The target is the leucine-responsive regulatory protein of Pseudomonadota.

Target sequence: MTDYKLDNIDWKILDILHSDASTSNLELSEKVFLSPSPCSRRVKNLENLGYISRRVTLIDPRKAGLPVTVFVQVTMHHQVKKDLDHFAQRVLEWPQVMECYLMTGDFDYLIRVVTPDLFAYQEFLDQLTQVSGVDHVKSSFSLKPICYKTELPLGHLL

Starting binder: SELQEVFELVLELFNKLKNYAKENGVPFYKFKDPEIYELGKEITYALSDEDPEKAKKLYKELKKAYERFLKRKQ

The predicted pose of the binder on its target:
Amino acid sequence: MTDYKLDNIDWKILDILHSDASTSNLELSEKVFLSPSPCSRRVKNLENLGYISRRVTLIDPRKAGLPVTVFVQVTMHHQVKKDLDHFAQRVLEWPQVMECYLMTGDFDYLIRVVTPDLFAYQEFLDQLTQVSGVDHVKSSFSLKPICYKTELPLGHLL
Amino acid sequence: SELQEVFELVLELFNKLKNYAKENGVPFYKFKDPEIYELGKEITYALSDEDPEKAKKLYKELKKAYERFLKRKQ
């Protein structure tokens, strides 16, 4: 049985890798004061335990022709499980939906939508408003991103 | 805000374009009138520049382009 409790070296490895995943095993091992073999074993264990879920490359959406970002507030007629489950399943089918959250407060879902133009956004909006159970939708255009971070604030663990 | 109002007006106009295409049996991909499409792009940039006067001016041009588009389809 593996011990699920991470030590300080494990957290330091995660901190280094989620800031720069291109860090070589040799460089990583040097930074955490391990030889390459035990360092590689710790990384593999972090992957097997699910602390490292994915490795991705981030693309600048403006250079990819996706300058339109809209935050969408969705209100459902009723908070019935059937309608909530259906909505969640439909959302997973839309590649233009980057994030979707079930919210507390005055509306039910907050969605971040990315499209190449406002015409494509209106097309998406039409599909969204036709989902069973949707009462109304408020679209707010994102004027500019101030920040977008994938790095977690791990200072309390280090 | 004035920027949010322009954004909403553009969405409303594009909804009218989509409804027009549906009523006339025109495939959606043929509905990208070059003038309308280009003005939509310019408005996106004006919104991102936080320039409400430019955004309003461009919306007026978009509305005129929409009216010209409708006349060509009669």

Every structure and outcome here reflects a computed prediction of the interface, and none comes from an experiment.

## Round 1: positions 7 and 40

What does p.Phe7Asp/p.Gly40Met do to the starting binder, our first template? Predicted affinity is far lower, and the template stays. The binder's Phe7, in helix 1, lies against target Val70, Leu118, Tyr121 and Ser139 through Phe141, while Gly40, in helix 2, grazes Leu118. The variant cannot be placed reliably. A charge in this largely nonpolar patch is probably costly, though methionine could also crowd it.

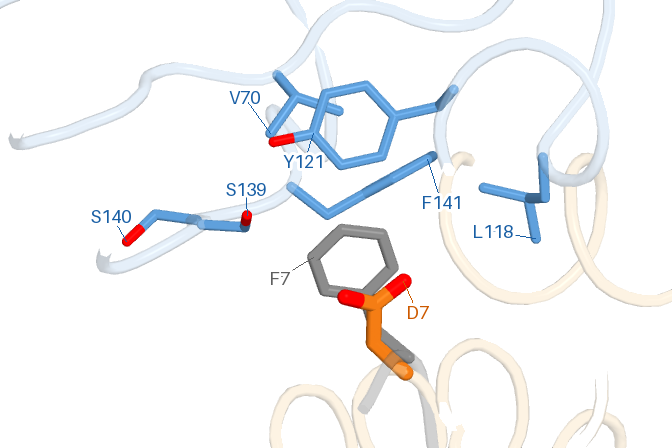
Binder p.Phe7Asp, laid onto the earlier pose near target Val70, Tyr121 and Phe141, with the old side chain gray, the new orange and target residues blue. The close-ups each come from a single predicted structure, whose polar contacts are dashed; a bond that most other predictions lack is treated as absent in the text.

## Round 2: around the end of helix 2

How does p.Ser48Lys/p.Glu50Gln fare? Predicted affinity is higher, making this the template. Where the binder's Ser48 only brushed the target, Lys48 reaches Phe141 and hydrogen-bonds to the Pro67 backbone. Binder Gln50, in the following loop, keeps target Leu143 but gives up glutamate's salt bridge to Lys144. Lysine's reach may outweigh that loss.

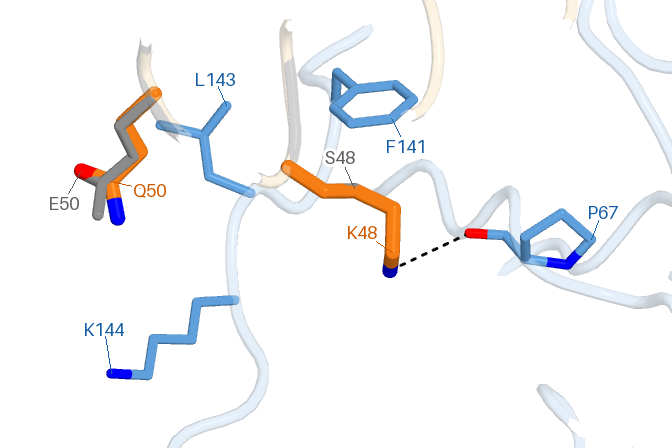
Binder p.Ser48Lys/p.Glu50Gln with target Pro67, Phe141, Leu143 and Lys144.

## Round 3: along helix 2

What comes of p.Tyr37Lys/p.Glu42Gln? Predicted affinity is about the same, so the template stands. Binder Tyr37 rests on target Asp117 and Phe119, whereas lysine finds no lasting partner, and position 42 has none in either form. The tyrosine's contacts appear dispensable.

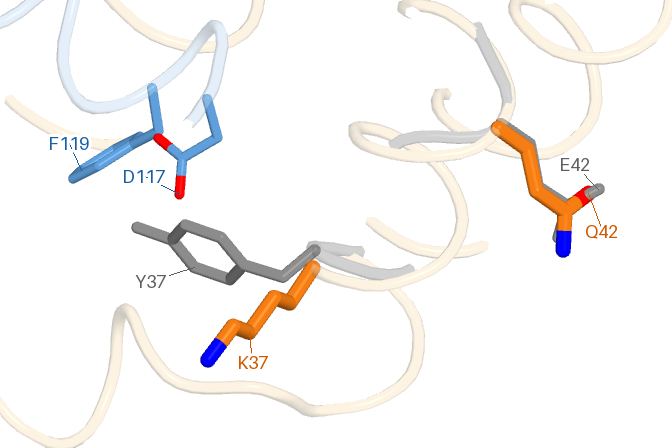
Binder p.Tyr37Lys/p.Glu42Gln with target Asp117 and Phe119.

## Round 4: positions 11 and 48

Does p.Leu11Met/p.Lys48Phe change anything? Predicted affinity hardly moves, and neither substitution is kept. Binder Met11 adds target Leu118 to leucine's partners, Tyr121 and Gln122. Binder Phe48 cannot make lysine's hydrogen bond, but covers target Arg62, Pro67 and Phe141. With some helix 1 contacts also disappearing, gains and losses may cancel.

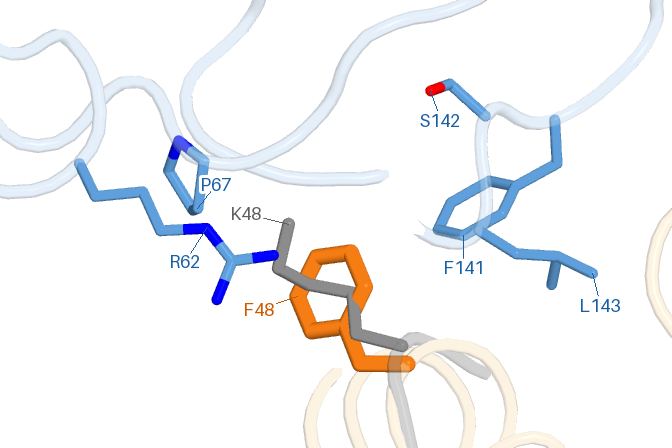
Binder p.Lys48Phe with target Arg62, Pro67 and Phe141.

## Round 5: positions 32 and 44

What about p.Lys32Arg/p.Thr44Ile? This pair raises predicted affinity and becomes the template. The binder's loop residue Lys32 had no stable partner; arginine forms a salt bridge with target Asp117 and leans on Phe119. In helix 2, Ile44 settles against target Val68 and Leu118, which threonine only skimmed. Charge meets opposite charge and hydrocarbon meets hydrocarbon, so either substitution could be responsible.

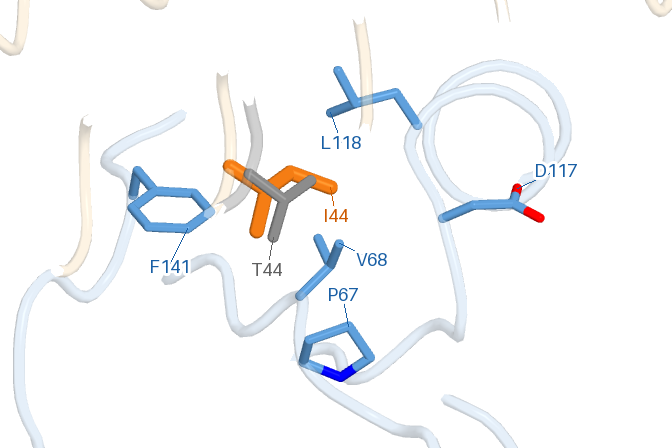
Binder p.Thr44Ile with target Val68, Leu118 and Phe141.

## Round 6: positions 14 and 18

Where does p.Phe14Tyr/p.Lys18Arg take us? Predicted affinity stays level, and the template is unchanged. In binder helix 1, Tyr14 meets target Leu118, Phe119 and Gln122 just as phenylalanine does, and Arg18 preserves the salt bridge to Asp126. Retaining the ring and the charge seems to retain their roles.

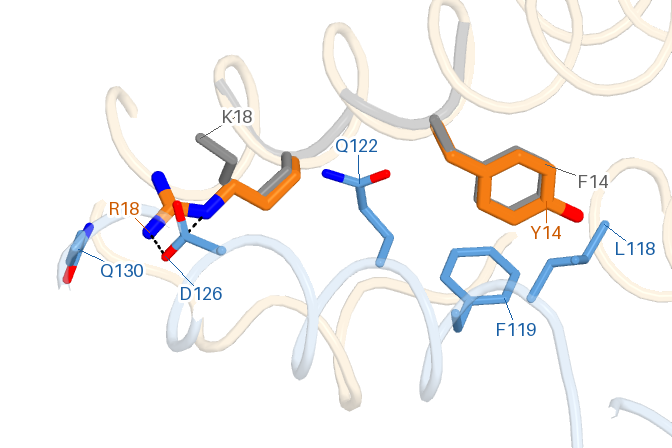
Binder p.Phe14Tyr/p.Lys18Arg with target Leu118, Phe119, Gln122 and Asp126.

## Round 7: positions 11 and 18

How does the template respond to p.Leu11Ala/p.Lys18Glu? Predicted affinity is much lower, and the pair is dropped. Binder Leu11 touches target Tyr121 and binder Lys18 pairs with Asp126, but the variant has no dependable pose. Alanine may leave a gap, and glutamate would face a like charge; their effects cannot be separated.

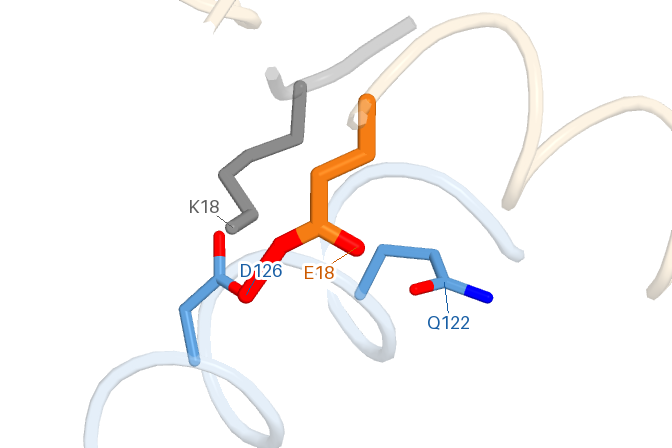
Binder p.Lys18Glu with target Gln122 and Asp126.

## Round 8: both interface helices and their linker

What follows from p.Leu17Val/p.Phe28Arg/p.Tyr29Lys/p.Ile44Asp? Predicted affinity is lower, so we keep the template. Binder Val17 loses target Phe119. In the binder's loop, Arg28 only grazes the target where phenylalanine covered Phe119, Gln122 and Glu123, and Lys29 loses a faint touch on Glu123. Binder Asp44 skims target Val68 and Leu118, which suit a charge poorly. Lost nonpolar packing is a plausible common cause.

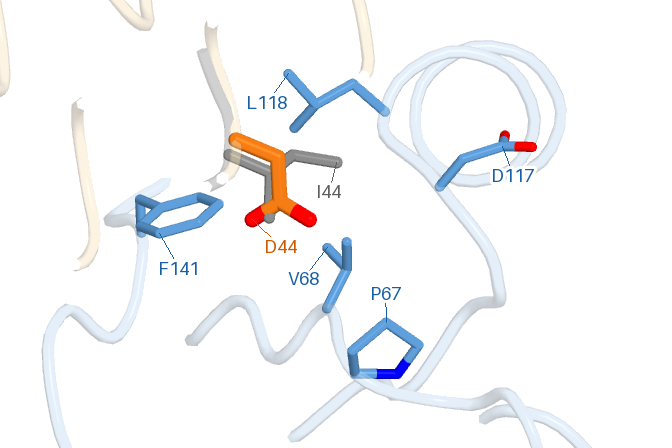
Binder p.Ile44Asp with target Val68, Leu118 and Phe141.

## Round 9: positions 3 and 50

What happens with p.Leu3Arg/p.Gln50Met? Predicted affinity falls steeply, and the template remains. Both binder positions, one early in helix 1 and one in a loop, still touch target Leu143, so their own contacts do not explain the fall. Elsewhere, binder Asn15 loses its hydrogen bond to target Gln122, and binder Ile44 leaves Val68.

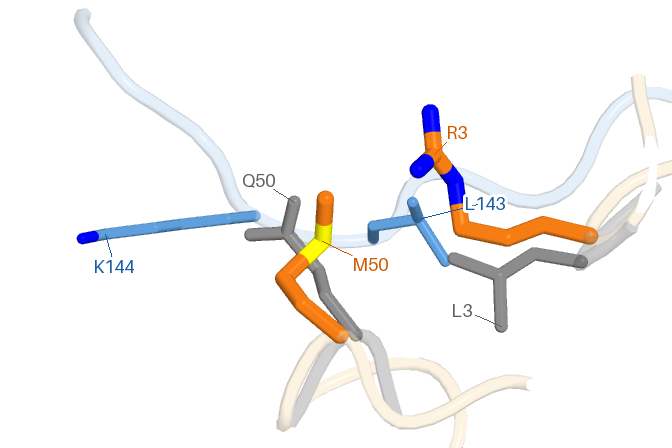
Binder p.Leu3Arg/p.Gln50Met with target Leu143 and Lys144.

## Round 10: across all three helices

What is the effect of p.Lys18Ser/p.Tyr37Lys/p.Ile43Val/p.Tyr66Lys? Predicted affinity is higher, and all four substitutions enter the template. Binder Ser18 replaces the salt bridge to target Asp126 with a hydrogen bond and also touches Gln122, to which binder Asn15 gains a backbone hydrogen bond. Binder Lys37 only brushes target Asp117 and Phe119, while positions 43 and 66 have no lasting target contact before or after. Serine may let helix 1 sit closer, but no variant isolates it.

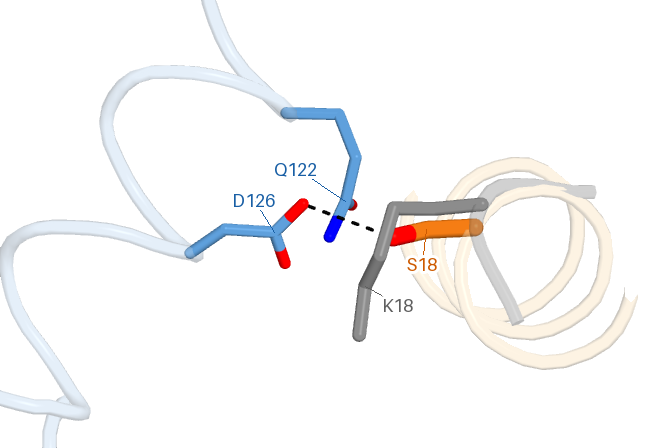
Binder p.Lys18Ser with target Gln122 and Asp126.

## Round 11: positions 7 and 44

How does p.Phe7Leu/p.Ile44Met compare? Predicted affinity is far lower, and both are discarded. Binder Leu7 merely grazes target Phe141 and Leu143, where the ring covered Val70 and Ser139 through Phe141. Binder Met44 only skims isoleucine's partners, target Val68, Leu118 and Phe141, and binder Gln4 loses its hydrogen bond to the Ser139 backbone. Both replacements are hydrophobic, which suggests that shape matters too.

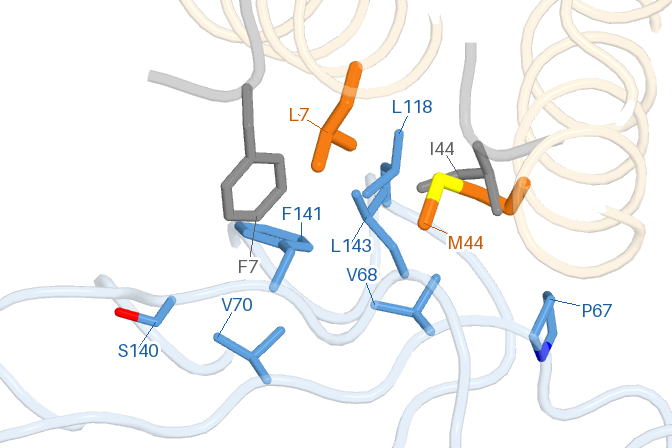
Binder p.Phe7Leu/p.Ile44Met with target Val68, Val70, Leu118 and Phe141.

## Round 12: positions 3, 14, 44 and 50

What should we expect of p.Leu3Ile/p.Phe14Ile/p.Ile44Phe/p.Gln50Val? It lowers predicted affinity sharply and is not adopted. Binder Ile3 and Ile14 keep their predecessors' partners, Phe44 adds target Pro67, and Val50 nearly lets go of Leu143. Meanwhile, binder Asn15, Ser18 and Phe28 all lose contacts with target Gln122. The altered shapes may shift how the helices sit.

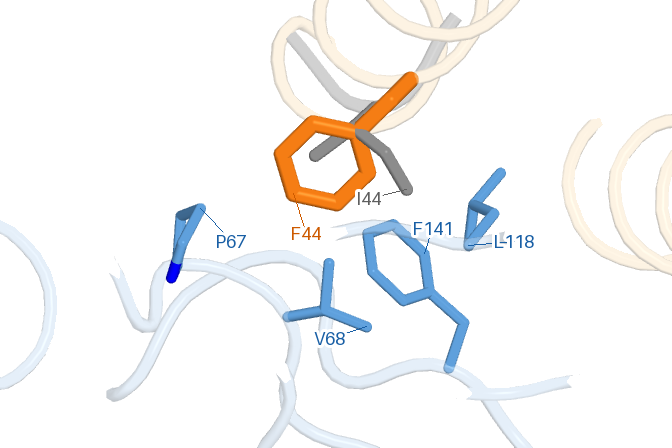
Binder p.Ile44Phe with target Pro67, Val68, Leu118 and Phe141.

## Round 13: positions 28 and 45

What does p.Phe28Leu/p.Tyr45Leu bring? Predicted affinity is essentially unchanged, as is the template. Binder Leu28 retains the ring's contacts with target Phe119, Gln122 and Glu123, and Leu45, in helix 2, loses only a glancing touch on Pro67. Neither binder position seems to need an aromatic ring.

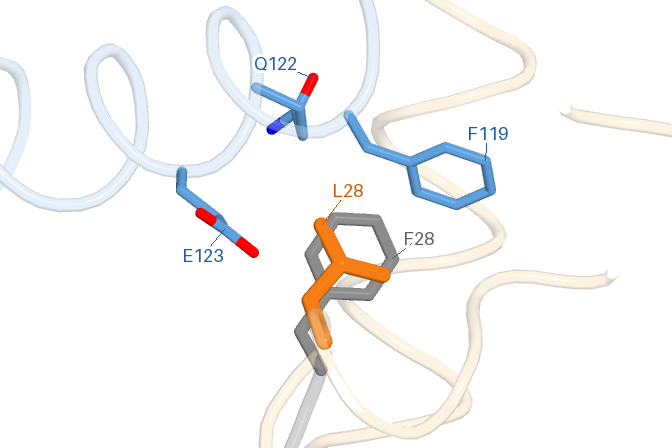
Binder p.Phe28Leu with target Phe119, Gln122 and Glu123.

## Round 14: positions 4 and 31

And p.Gln4Leu/p.Phe31Trp? Predicted affinity ends up much lower, leaving the template in place. Binder Gln4 hydrogen-bonds to the target's Ser139 backbone; leucine's side chain cannot, and meets Leu143 instead. Binder Phe7 also loses target Val70 and Ser140. Loop position 31 scarcely touches target Phe119 with either ring. Glutamine may hold helix 1 in register, though tryptophan's bulk could also contribute.

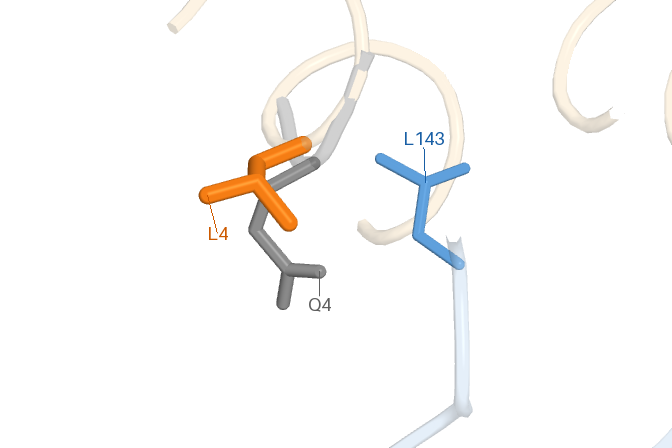
Binder p.Gln4Leu near target Leu143, with the old binder laid onto the new pose.

## Round 15: positions 11, 31, 32 and 47

How does p.Leu11Phe/p.Phe31Trp/p.Arg32Met/p.Leu47Thr turn out? Predicted affinity drops a long way, and none is carried forward. Binder Phe11 adds target Phe141 to Tyr121, while Trp31 has no stable partner. Binder Met32 keeps target Phe119 but forfeits salt bridges to Asp117 and Glu123, and Thr47, in helix 2, moves from Phe141 to Leu143. Binder Gln4 again loses its hydrogen bond. Lost charge pairing and a displaced helix 1 could both matter.

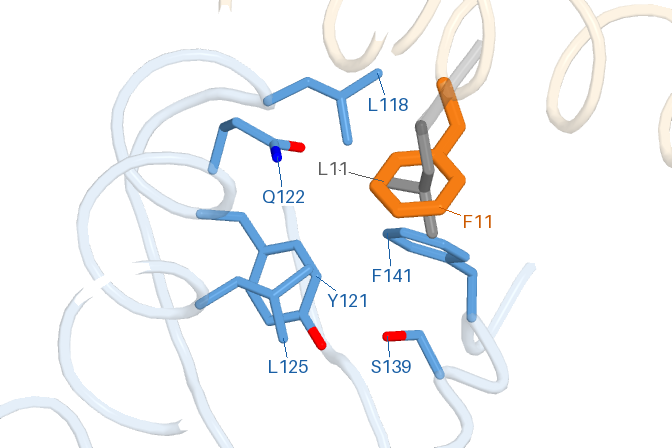
Binder p.Leu11Phe with target Tyr121 and Phe141.

## Round 16: positions 14 and 47

What results from p.Phe14Leu/p.Leu47Phe? Predicted affinity is far lower, and the template holds. Binder Leu14 still meets target Leu118, Phe119 and Gln122, and Phe47 adds Leu143 to Phe141. However, binder Asn15 and Ser18 lose contacts with target Gln122, and binder Ile44 loses Phe141. As in round 12, removing the ring at 14 accompanies a looser hold on Gln122, though Phe47 may also crowd Ile44.

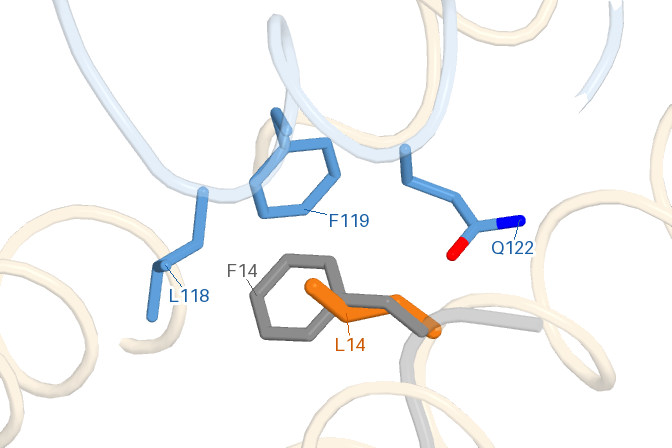
Binder p.Phe14Leu with target Leu118, Phe119 and Gln122.

## What the target asks of a binder

The best design is the round 10 template, which combines rounds 2, 5 and 10 and has far higher predicted affinity than the start.

Final binder: SELQEVFELVLELFNKLSNYAKENGVPFYKFRDPEIKELGKEVIYALKDQDPEKAKKLYKELKKAKERFLKRKQ

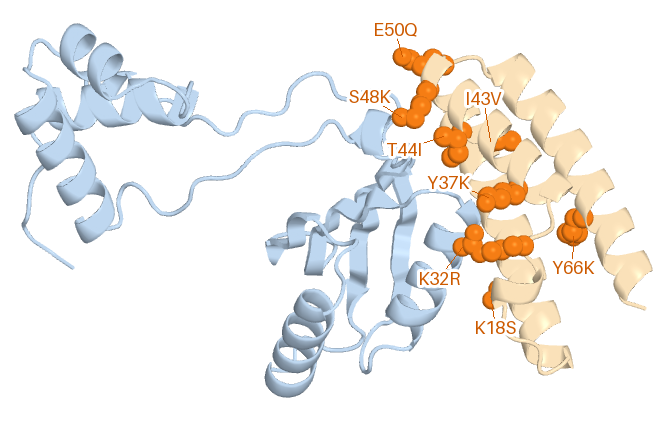
The final complex, with the target pale blue, the binder pale orange and side chains that differ from the start as orange spheres.

Because substitutions came in groups, each preference is an inference. The predictions favor a hydrophobic center: binder Phe7 against target Val70 and Ser139 through Phe141, phenylalanine or tyrosine at 14 against Leu118 and Phe119, and Ile44 against Val68, Leu118 and Phe141. Around it, they favor leucine at binder positions 3 and 47, leucine or methionine at 11, and phenylalanine or leucine at 28.

At the rim, they favor polar partners: binder Gln4 for the target's Ser139 backbone, Asn15 for Gln122, Ser18 and Lys22 for Asp126, and Arg32 for Asp117 and Glu123. Binder Lys48 reaches the target's Pro67 backbone, although phenylalanine also seems tolerated there, and Gln50 rests on Leu143.

They disfavor acidic side chains at binder positions 7, 18 and 44, loss of the ring at 7 or 14, and loss of the polar groups at 4 or 32. Even swaps between hydrophobic residues call for caution, since a side chain can keep its partners while its neighbors lose theirs.